# A nanobody against a type II secretion system protein

The nanobody covers a mostly helical surface of a type II secretion system protein from Enterobacteriaceae, where exposed leucines and a valine lie among glutamines and charged side chains. All structures and binding changes here are computed, not measured.

Target: MVTGMALAMVLFTSLTVHAALNQQDQLSALETAVKIYDAMLGSGAAADARWETPKQLKDISDPVIPGNKLHVLEYTVMDPANGAYQRIHVLVNVDGGVAGAEIIYAGR

Starting nanobody: QVQLQESGGGLVQPGGSLRLSCAASGFTISKYFMYWVRQAPEKGLEWVSTIVPGSDLTYYKDSVKGRFTVSRDNAKNTLYLQMNSLKPEDAAQYYCAKSKNKSGDPAVNPGKFAYRGQGTQVTVSS

The two are predicted to dock like this:
């Protein structure tokens, strides 16, 4: 009797392979995203903007260090005055620290 | 002139609680990243907690998550740290710190926590 409990245990272990980001690295990533937004829109703009809850996307391969993975955090931030928004990816080393960032979209 | 004044430290037994306060003047705390940091004897400054400008988003060092809570009262321009289930390793001088600019400071910035008060001492002993 291969029960749903046994199958669920296998699926659960498969789904939890990714390491969780610690909050210190999540903070560093957010600070990077805020800096990028403010560089585009002016000092303090991020504090007046509408930020969606950040998303952690699937890890990507590190283009510089073979075999290394990078965490990807996605930030979506909107200027409430005009509805313009940006989507920003911040790349975080799996052993800690921000590796880079890029603006994926800016517009309406 | 930017000023930060920490208070509320003291002596507490393991498992006890303390509430730290940080009265700020010369700037609006809701517009800046605000941090709690601590320093034990012969150690560098250690980040403890952050509250994000313009939001209720908070972040905690792993070892204090679930035990410590950062908050602010914008009307009083005051930052708080509620510390529960205190442990001997939490004993330190605690400082509140302000980010240099509204975008926050990068983690590798040598002066990241330079804008801080004189601190308040937390001692945990049985």
């Amino acid at each position: 009797m291969v029960t749903g409990m046994a199958l669920a245990m296998v699926l659960f272990t498969s789904l939890t392979v990714h390491a969780a980001l610690n909050q210190q690295d999540q903070l560093s990533a957010l600070e990077t995203a805020v800096k990028i937004y403010d560089a585009m829109l002016g000092s303090g703009a991020a504090a007046d903007a509408r930020w969606e809850t950040p998303k952690q996307l699937k890890d990507i391969s590190d283009p510089v260090i073979p075999g290394n993975k990078l965490h990807v955090l996605e930030y979506t931030v909107m200027d409430p005055a005009n509805g313009a928004y940006q989507r920003i990816h911040v790349l975080v080393n799996v052993d800690g620290g921000v590796a880079g960032a890029e603006i994926i979209y800016a517009g309406r | 002139q930017v000023q930060l004044q920490e208070s509320g430290g003291g002596l507490v037994q393991p498992g006890g609680s303390l509430r730290l306060s940080c009265a700020a003047s010369g700037f609006t705390i809701s517009k800046y990243f605000m941090y709690w940091v601590r320093q034990a004897p012969e150690k560098g400054l250690e980040w403890v907690s952050t509250i994000v400008p313009g939001s209720d988003l908070t972040y905690y060092k792993d070892s204090v998550k679930g035990r410590f809570t950062v908050s602010r009262d914008n009307a009083k321009n005051t930052l708080y740290l509620q510390m529960n289930s205190l442990k001997p390793e939490d004993a330190a001088q605690y400082y509140c710190a302000k980010s240099k600019n509204k975008s926050g400071d990068p983690a590798v910035n040598p002066g990241k926590f330079a804008y801080r008060g004189q601190g308040t001492q937390v001692t945990v002993s049985s």

Numbering is sequential along each chain. Mutated residues are the nanobody's, and their contact partners are the target's. Each mutant is compared with the parent sequence, the best design so far.

## Ser30Arg and Lys100Glu

Neither Ser30 (CDR1) nor Lys100 (CDR3) contacts the target steadily. Here the mutations greatly raise predicted binding, and both are kept. Arg30 forms a salt bridge with Asp48 and a hydrogen bond to the Ala47 backbone, while nanobody Pro53 settles against Ala47. Glu100 finds no partner, so arginine is the likelier contributor, though it is not tested alone.

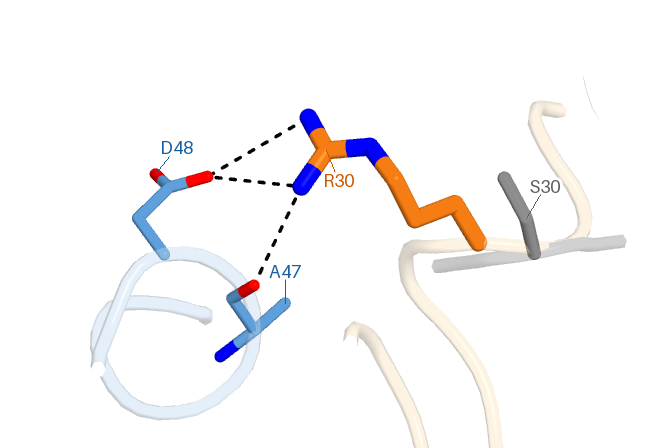
Ser30Arg, with the old side chain gray, the new one orange, and target Ala47 and Asp48 blue. Throughout, dashed lines are the polar contacts of just the one model drawn; some don't hold up in repeat predictions, and the text doesn't count them.

## Val52Leu and Tyr59Gln

In CDR2, Val52 rests on Leu30, and Tyr59 covers Gln26, Leu27 and Leu30. This mutant should bind far less avidly than the parent sequence. No reliable binding mode emerges. Glutamine may cover the leucines poorly, or the larger Leu52 may crowd them.

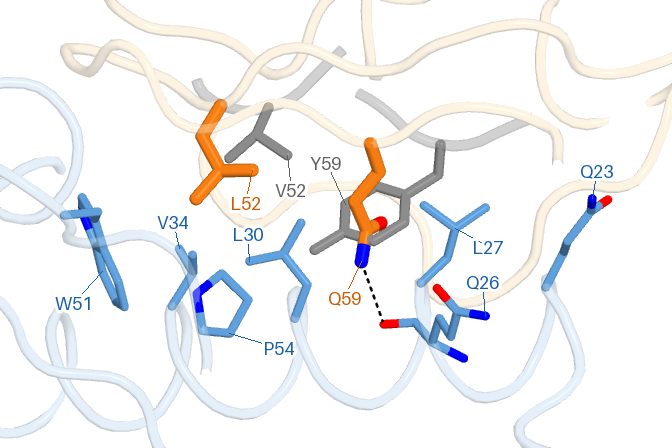
Tyr59Gln and Val52Leu near target Gln26, Leu27 and Leu30.

## Ser103Tyr and Lys112Asp

In CDR3, Ser103 lies against Val34 and Lys35, and Lys112 grazes Glu31. If we introduce these mutations, we expect looser binding. Tyr103 retains only Lys35, and Asp112 has no steady partner. The ring may fit poorly, or aspartate may repel Glu31.

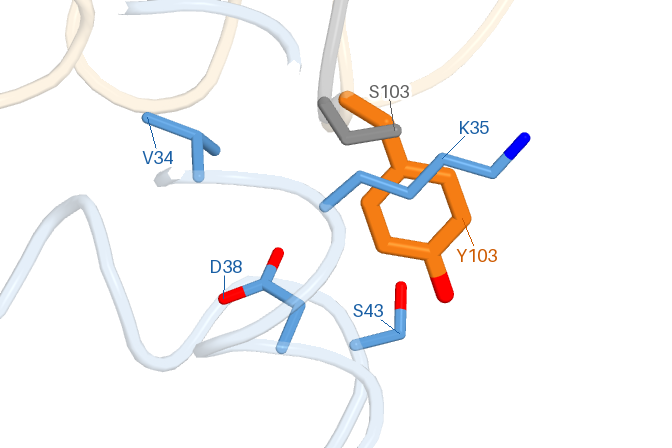
Ser103Tyr near target Val34, Lys35 and Asp38.

## Tyr35Phe

Tyr35 (CDR1) hydrogen-bonds to Glu31. After this mutation, the modelled interface is much less stable. The nanobody cannot be placed with confidence. Since only a hydroxyl is removed, its hydrogen bond probably matters greatly.

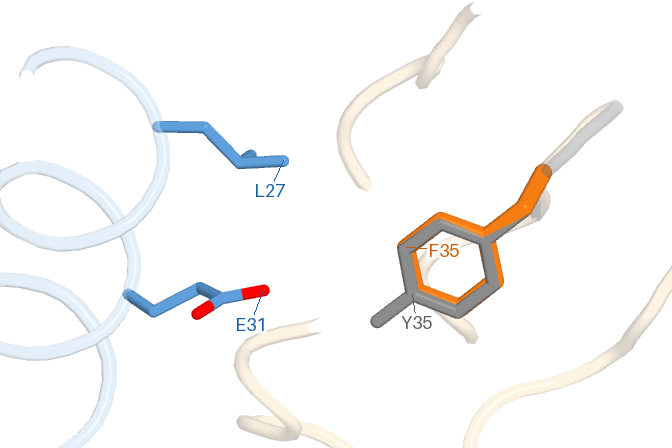
Tyr35Phe overlaid on the parent pose, with target Leu27 and Glu31.

## Phe33Ser and Leu57Lys

Phe33 (CDR1) spans Leu27, Leu30, Glu31 and Val34, while Leu57 (CDR2) meets Leu30 and Pro54. The mutant's predicted affinity is far lower than that of the parent sequence. Its placement is uncertain, plausibly because polar side chains replace the cover over a hydrophobic patch.

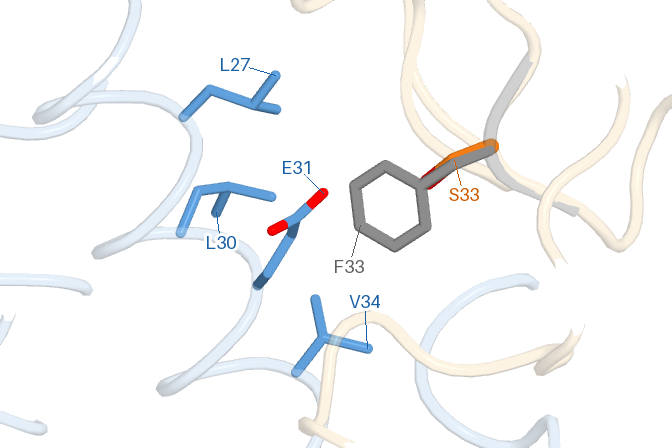
Phe33Ser overlaid on the parent pose, with target Leu27, Leu30, Glu31 and Val34.

## Arg30Leu, Tyr59Met and Gly104Leu

Arg30 holds Ala47 and Asp48, Tyr59 covers Gln26 and both leucines, and Gly104 (CDR3) brushes Glu31. This mutant shows sharply reduced binding in the prediction. No convincing complex forms. Leucine cannot supply arginine's salt bridge, although losing the aromatic ring or the flexible glycine could also contribute.

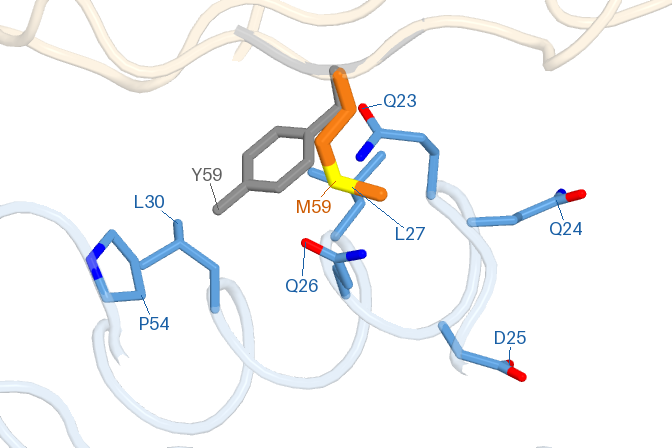
Tyr59Met overlaid on the parent pose, with target Gln26, Leu27 and Leu30.

## Leu57Ile, Pro106Gly and Asn109Lys

Leu57 touches Leu30 and Pro54, whereas Pro106 and Asn109 in CDR3 lack steady contacts. Here the mutations raise predicted binding, and all are carried forward. Ile57 keeps the same partners, Lys109 has none, and the Gly106 backbone hydrogen-bonds to Glu31. Unlike proline, glycine has a backbone NH to donate, which may explain part of the joint gain.

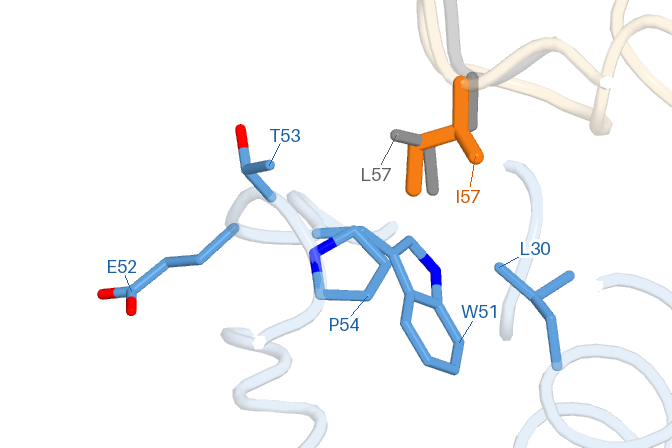
Leu57Ile near target Leu30, Trp51 and Pro54.

## Pro110Gln

Pro110 (CDR3) makes no lasting contact. The mutant should bind more avidly than the parent sequence, which it replaces. Gln110 has no steady partner either, but its loop gains several: Ser103 hydrogen-bonds to Asp38, Val108 meets Leu27, and Lys109 forms a salt bridge with Asp25. Removing proline's constraint probably lets CDR3 settle along the target helix.

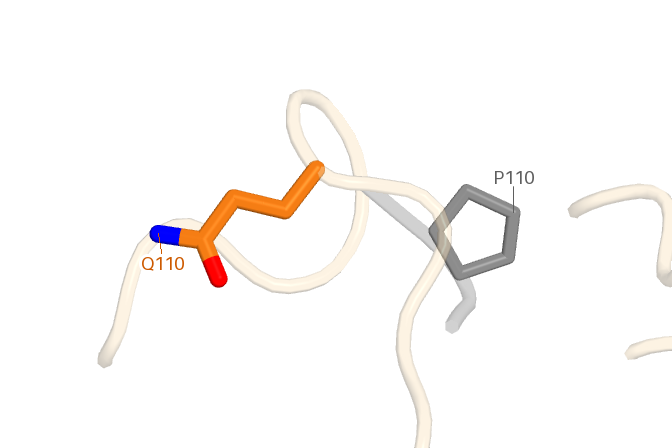
Pro110Gln, with the old nanobody overlaid on the new pose and no target residue close enough to draw.

## Val52Leu and Tyr59His

Val52 touches Leu30, and Tyr59 now spans Gln23, Gln26, Leu27 and Leu30. If we introduce this pair, we expect much looser binding. Leu52 keeps Leu30, but His59 loses Gln23 and Leu30, and nanobody Phe33, Trp47 and Lys65 also lose contacts. A smaller, more polar ring beside a bulkier neighbour may shift the whole binding face.

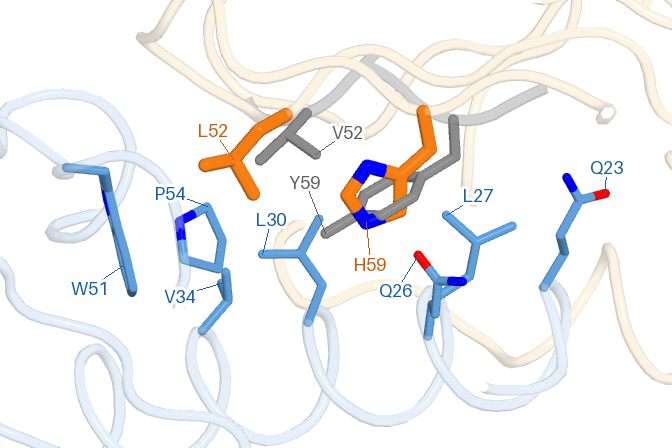
Tyr59His and Val52Leu near target Gln23, Gln26, Leu27 and Leu30.

## Phe33Lys and Gly54His

Phe33 covers the hydrophobic patch, and Gly54 (CDR2) skims Ala47. After these mutations, the modelled interface is far less stable. No dependable pose results. Burying lysine's charge among leucines is probably costly, and histidine may not fit where glycine does.

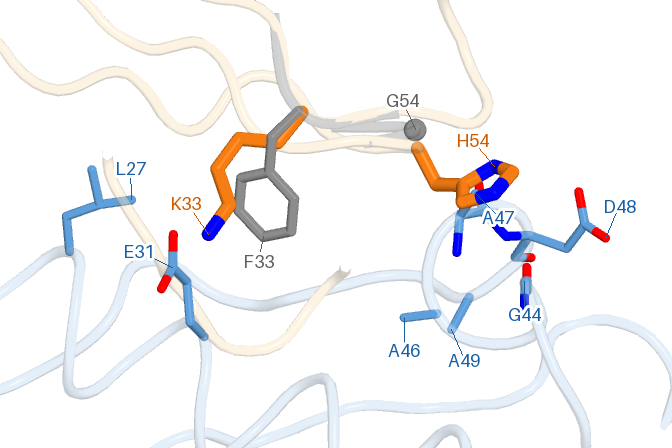
Phe33Lys and Gly54His overlaid on the parent pose, with target Leu27, Glu31 and Ala47.

## Phe33Ile, Thr58Asn and Ser103His

Phe33 sits on the patch, Thr58 (CDR2) grazes Gln23, and Ser103 engages Lys35 and Asp38. Computed affinity is much lower than that of the parent sequence. Ile33 only brushes Glu31, Asn58 still grazes Gln23, and His103 meets Val34 and Lys35 without bonding to Asp38. Nanobody Gly106 and Lys109 lose their polar links too. Poorer packing and a disturbed CDR3 may share the blame.

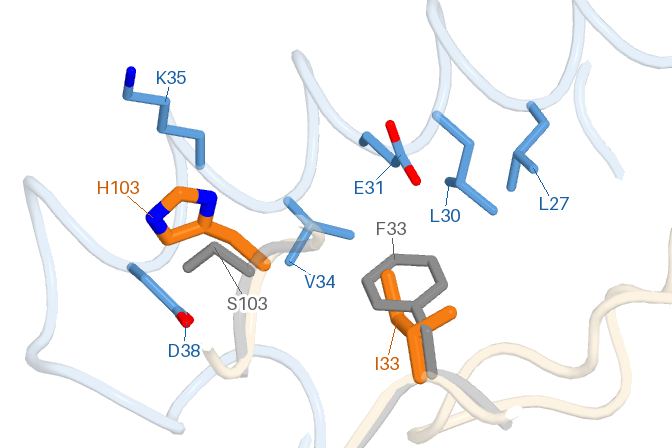
Ser103His and Phe33Ile near target Leu27, Glu31, Val34 and Asp38.

## Thr58Ser, Tyr59Gly and Gly106Ser

Thr58 lightly touches Gln23, Tyr59 covers the leucines and adjoining glutamines, and Gly106 bonds to Glu31. This mutant shows greatly reduced predicted binding. Its orientation is unresolved. Deleting the tyrosine side chain likely leaves a gap, though the serines' effects cannot be separated out.

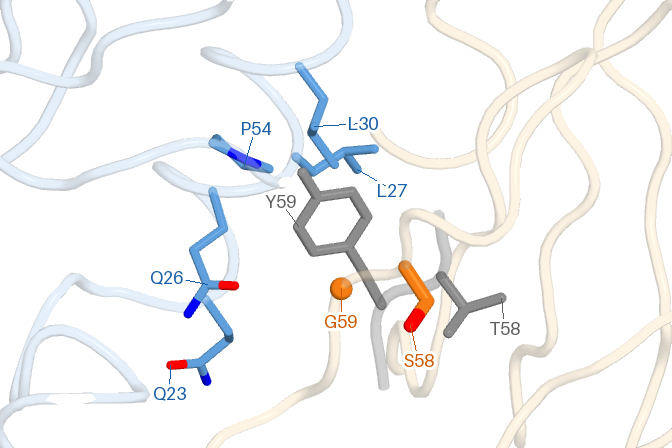
Tyr59Gly and Thr58Ser near target Gln23, Leu27 and Leu30.

## Arg30Ser, Pro53Gln and Val108Phe

Arg30 holds Ala47 and Asp48, Pro53 (CDR2) meets Ala47, and Val108 (CDR3) touches Gln24 and Leu27. Here the mutations lower predicted binding. Ser30 merely grazes Ala47, Gln53 keeps its contact, and nanobody Ser103 releases Asp38. Phe108 and nanobody Lys109 both reach Ser28, apparently without making up for the lost polar bonds.

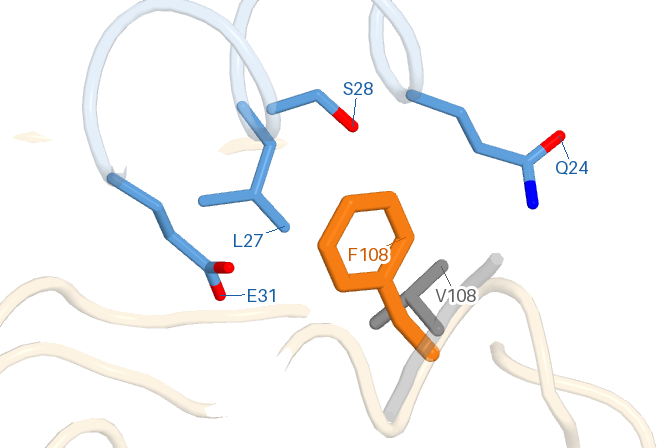
Val108Phe near target Gln24, Leu27 and Ser28.

## Val52Ile, Gly54Tyr and Gly104Tyr

Val52 rests on Leu30, Gly54 skims Ala47, and Gly104 brushes Glu31 and Lys35. The mutant should bind far less avidly than the parent sequence. It adopts no trustworthy pose, perhaps because the glycine sites leave no room for rings.

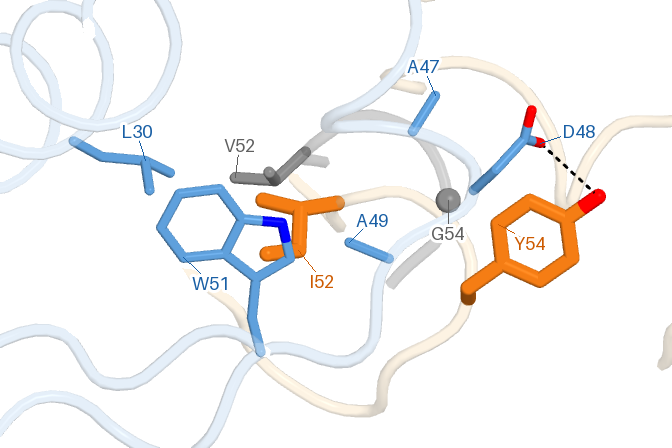
Gly54Tyr and Val52Ile near target Leu30, Ala47 and Trp51.

## Lys102Ala, Ser103Tyr and Val108Phe

In CDR3, Lys102 lies against Gly44, Ser103 engages Lys35 and Asp38, and Val108 touches Gln24 and Leu27. If we introduce these mutations, we expect much looser binding. Ala102 makes only glancing contacts, Tyr103 meets Val34 and Lys35 but loses Asp38, and Phe108 adds Ser28 and Glu31. Nanobody Ile57 leaves Leu30 and Tyr59 leaves Gln23, suggesting that extra bulk in CDR3 displaces CDR2.

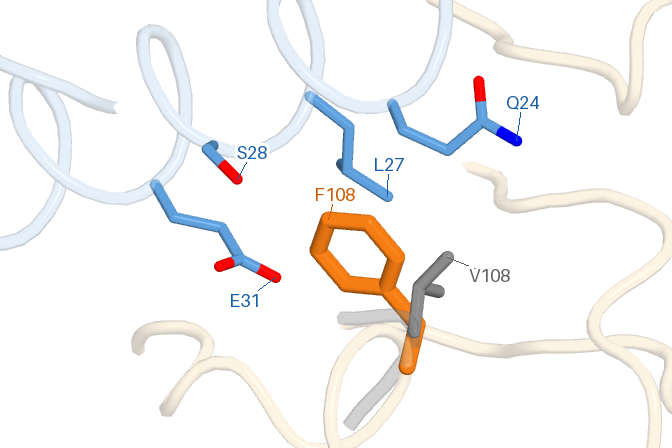
Val108Phe near target Gln24, Leu27, Ser28 and Glu31.

## Thr50Tyr, Gly54Trp and Gly104Ala

Thr50 (CDR2) sits against Leu27, Gly54 skims Ala47, and Gly104 grazes Glu31 and Lys35. After these mutations, the modelled interface is far less stable. No clear binding mode remains. Every replacement is larger, so crowding is a reasonable explanation.

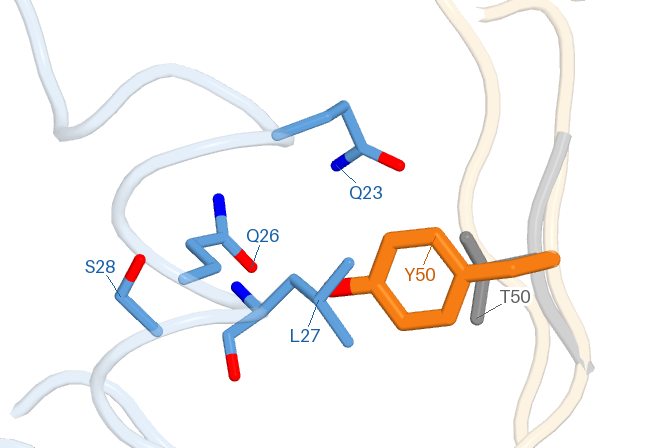
Thr50Tyr overlaid on the parent pose, with target Gln23, Gln26 and Leu27.

## Phe33Arg

Phe33 contacts Leu27, Leu30, Glu31 and Val34. The mutant's predicted affinity is far below that of the parent sequence. It cannot be positioned reliably. Although arginine could in principle pair with Glu31, this site seems to need a broad, nonpolar ring.

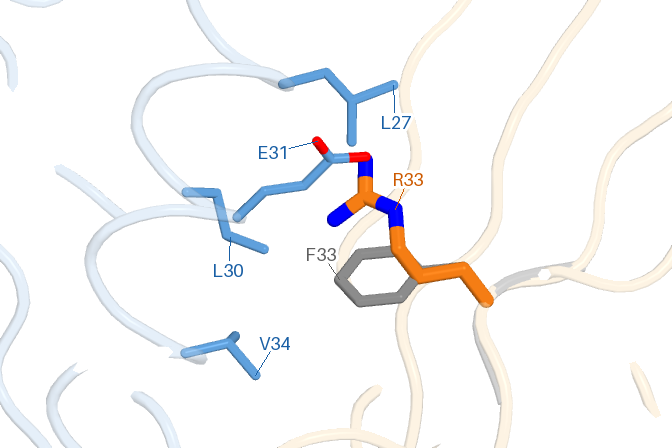
Phe33Arg overlaid on the parent pose, with target Leu27, Leu30, Glu31 and Val34.

## The resulting design

The best design carries Ser30Arg, Leu57Ile, Lys100Glu, Pro106Gly, Asn109Lys and Pro110Gln. Its interface is confidently modelled, and it is predicted to bind far better than the start.

Final nanobody: QVQLQESGGGLVQPGGSLRLSCAASGFTIRKYFMYWVRQAPEKGLEWVSTIVPGSDITYYKDSVKGRFTVSRDNAKNTLYLQMNSLKPEDAAQYYCAKSENKSGDGAVKQGKFAYRGQGTQVTVSS

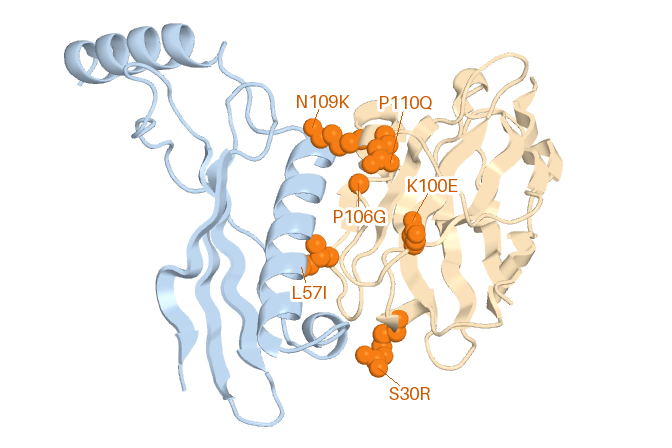
The final complex, with the target pale blue, the nanobody pale orange, and side chains that differ from the start as orange spheres.

## What this target wants

The predictions favor aromatic cover over target Leu27, Leu30 and Val34, supplied by nanobody Phe33 and Tyr59 and flanked by the smaller Thr50, Val52, Ile57 and Val108.

Around that patch, they favor partners for the target's acidic residues: nanobody Arg30 and Lys31 for Asp48, Lys109 for Asp25, Ser103 for Asp38, and the Gly106 backbone for Glu31. The nanobody's Tyr35 hydroxyl appears worth keeping, although its bond to Glu31 is not among the final contacts. Glutamine is preferred over proline at nanobody position 110, probably because it lets the loop adjust.

They disfavor replacing the rings at nanobody positions 33 and 59, or enlarging positions 50, 52, 54, 103 and 104. Except at position 33, those warnings rest on combined mutations, so each site's share remains uncertain.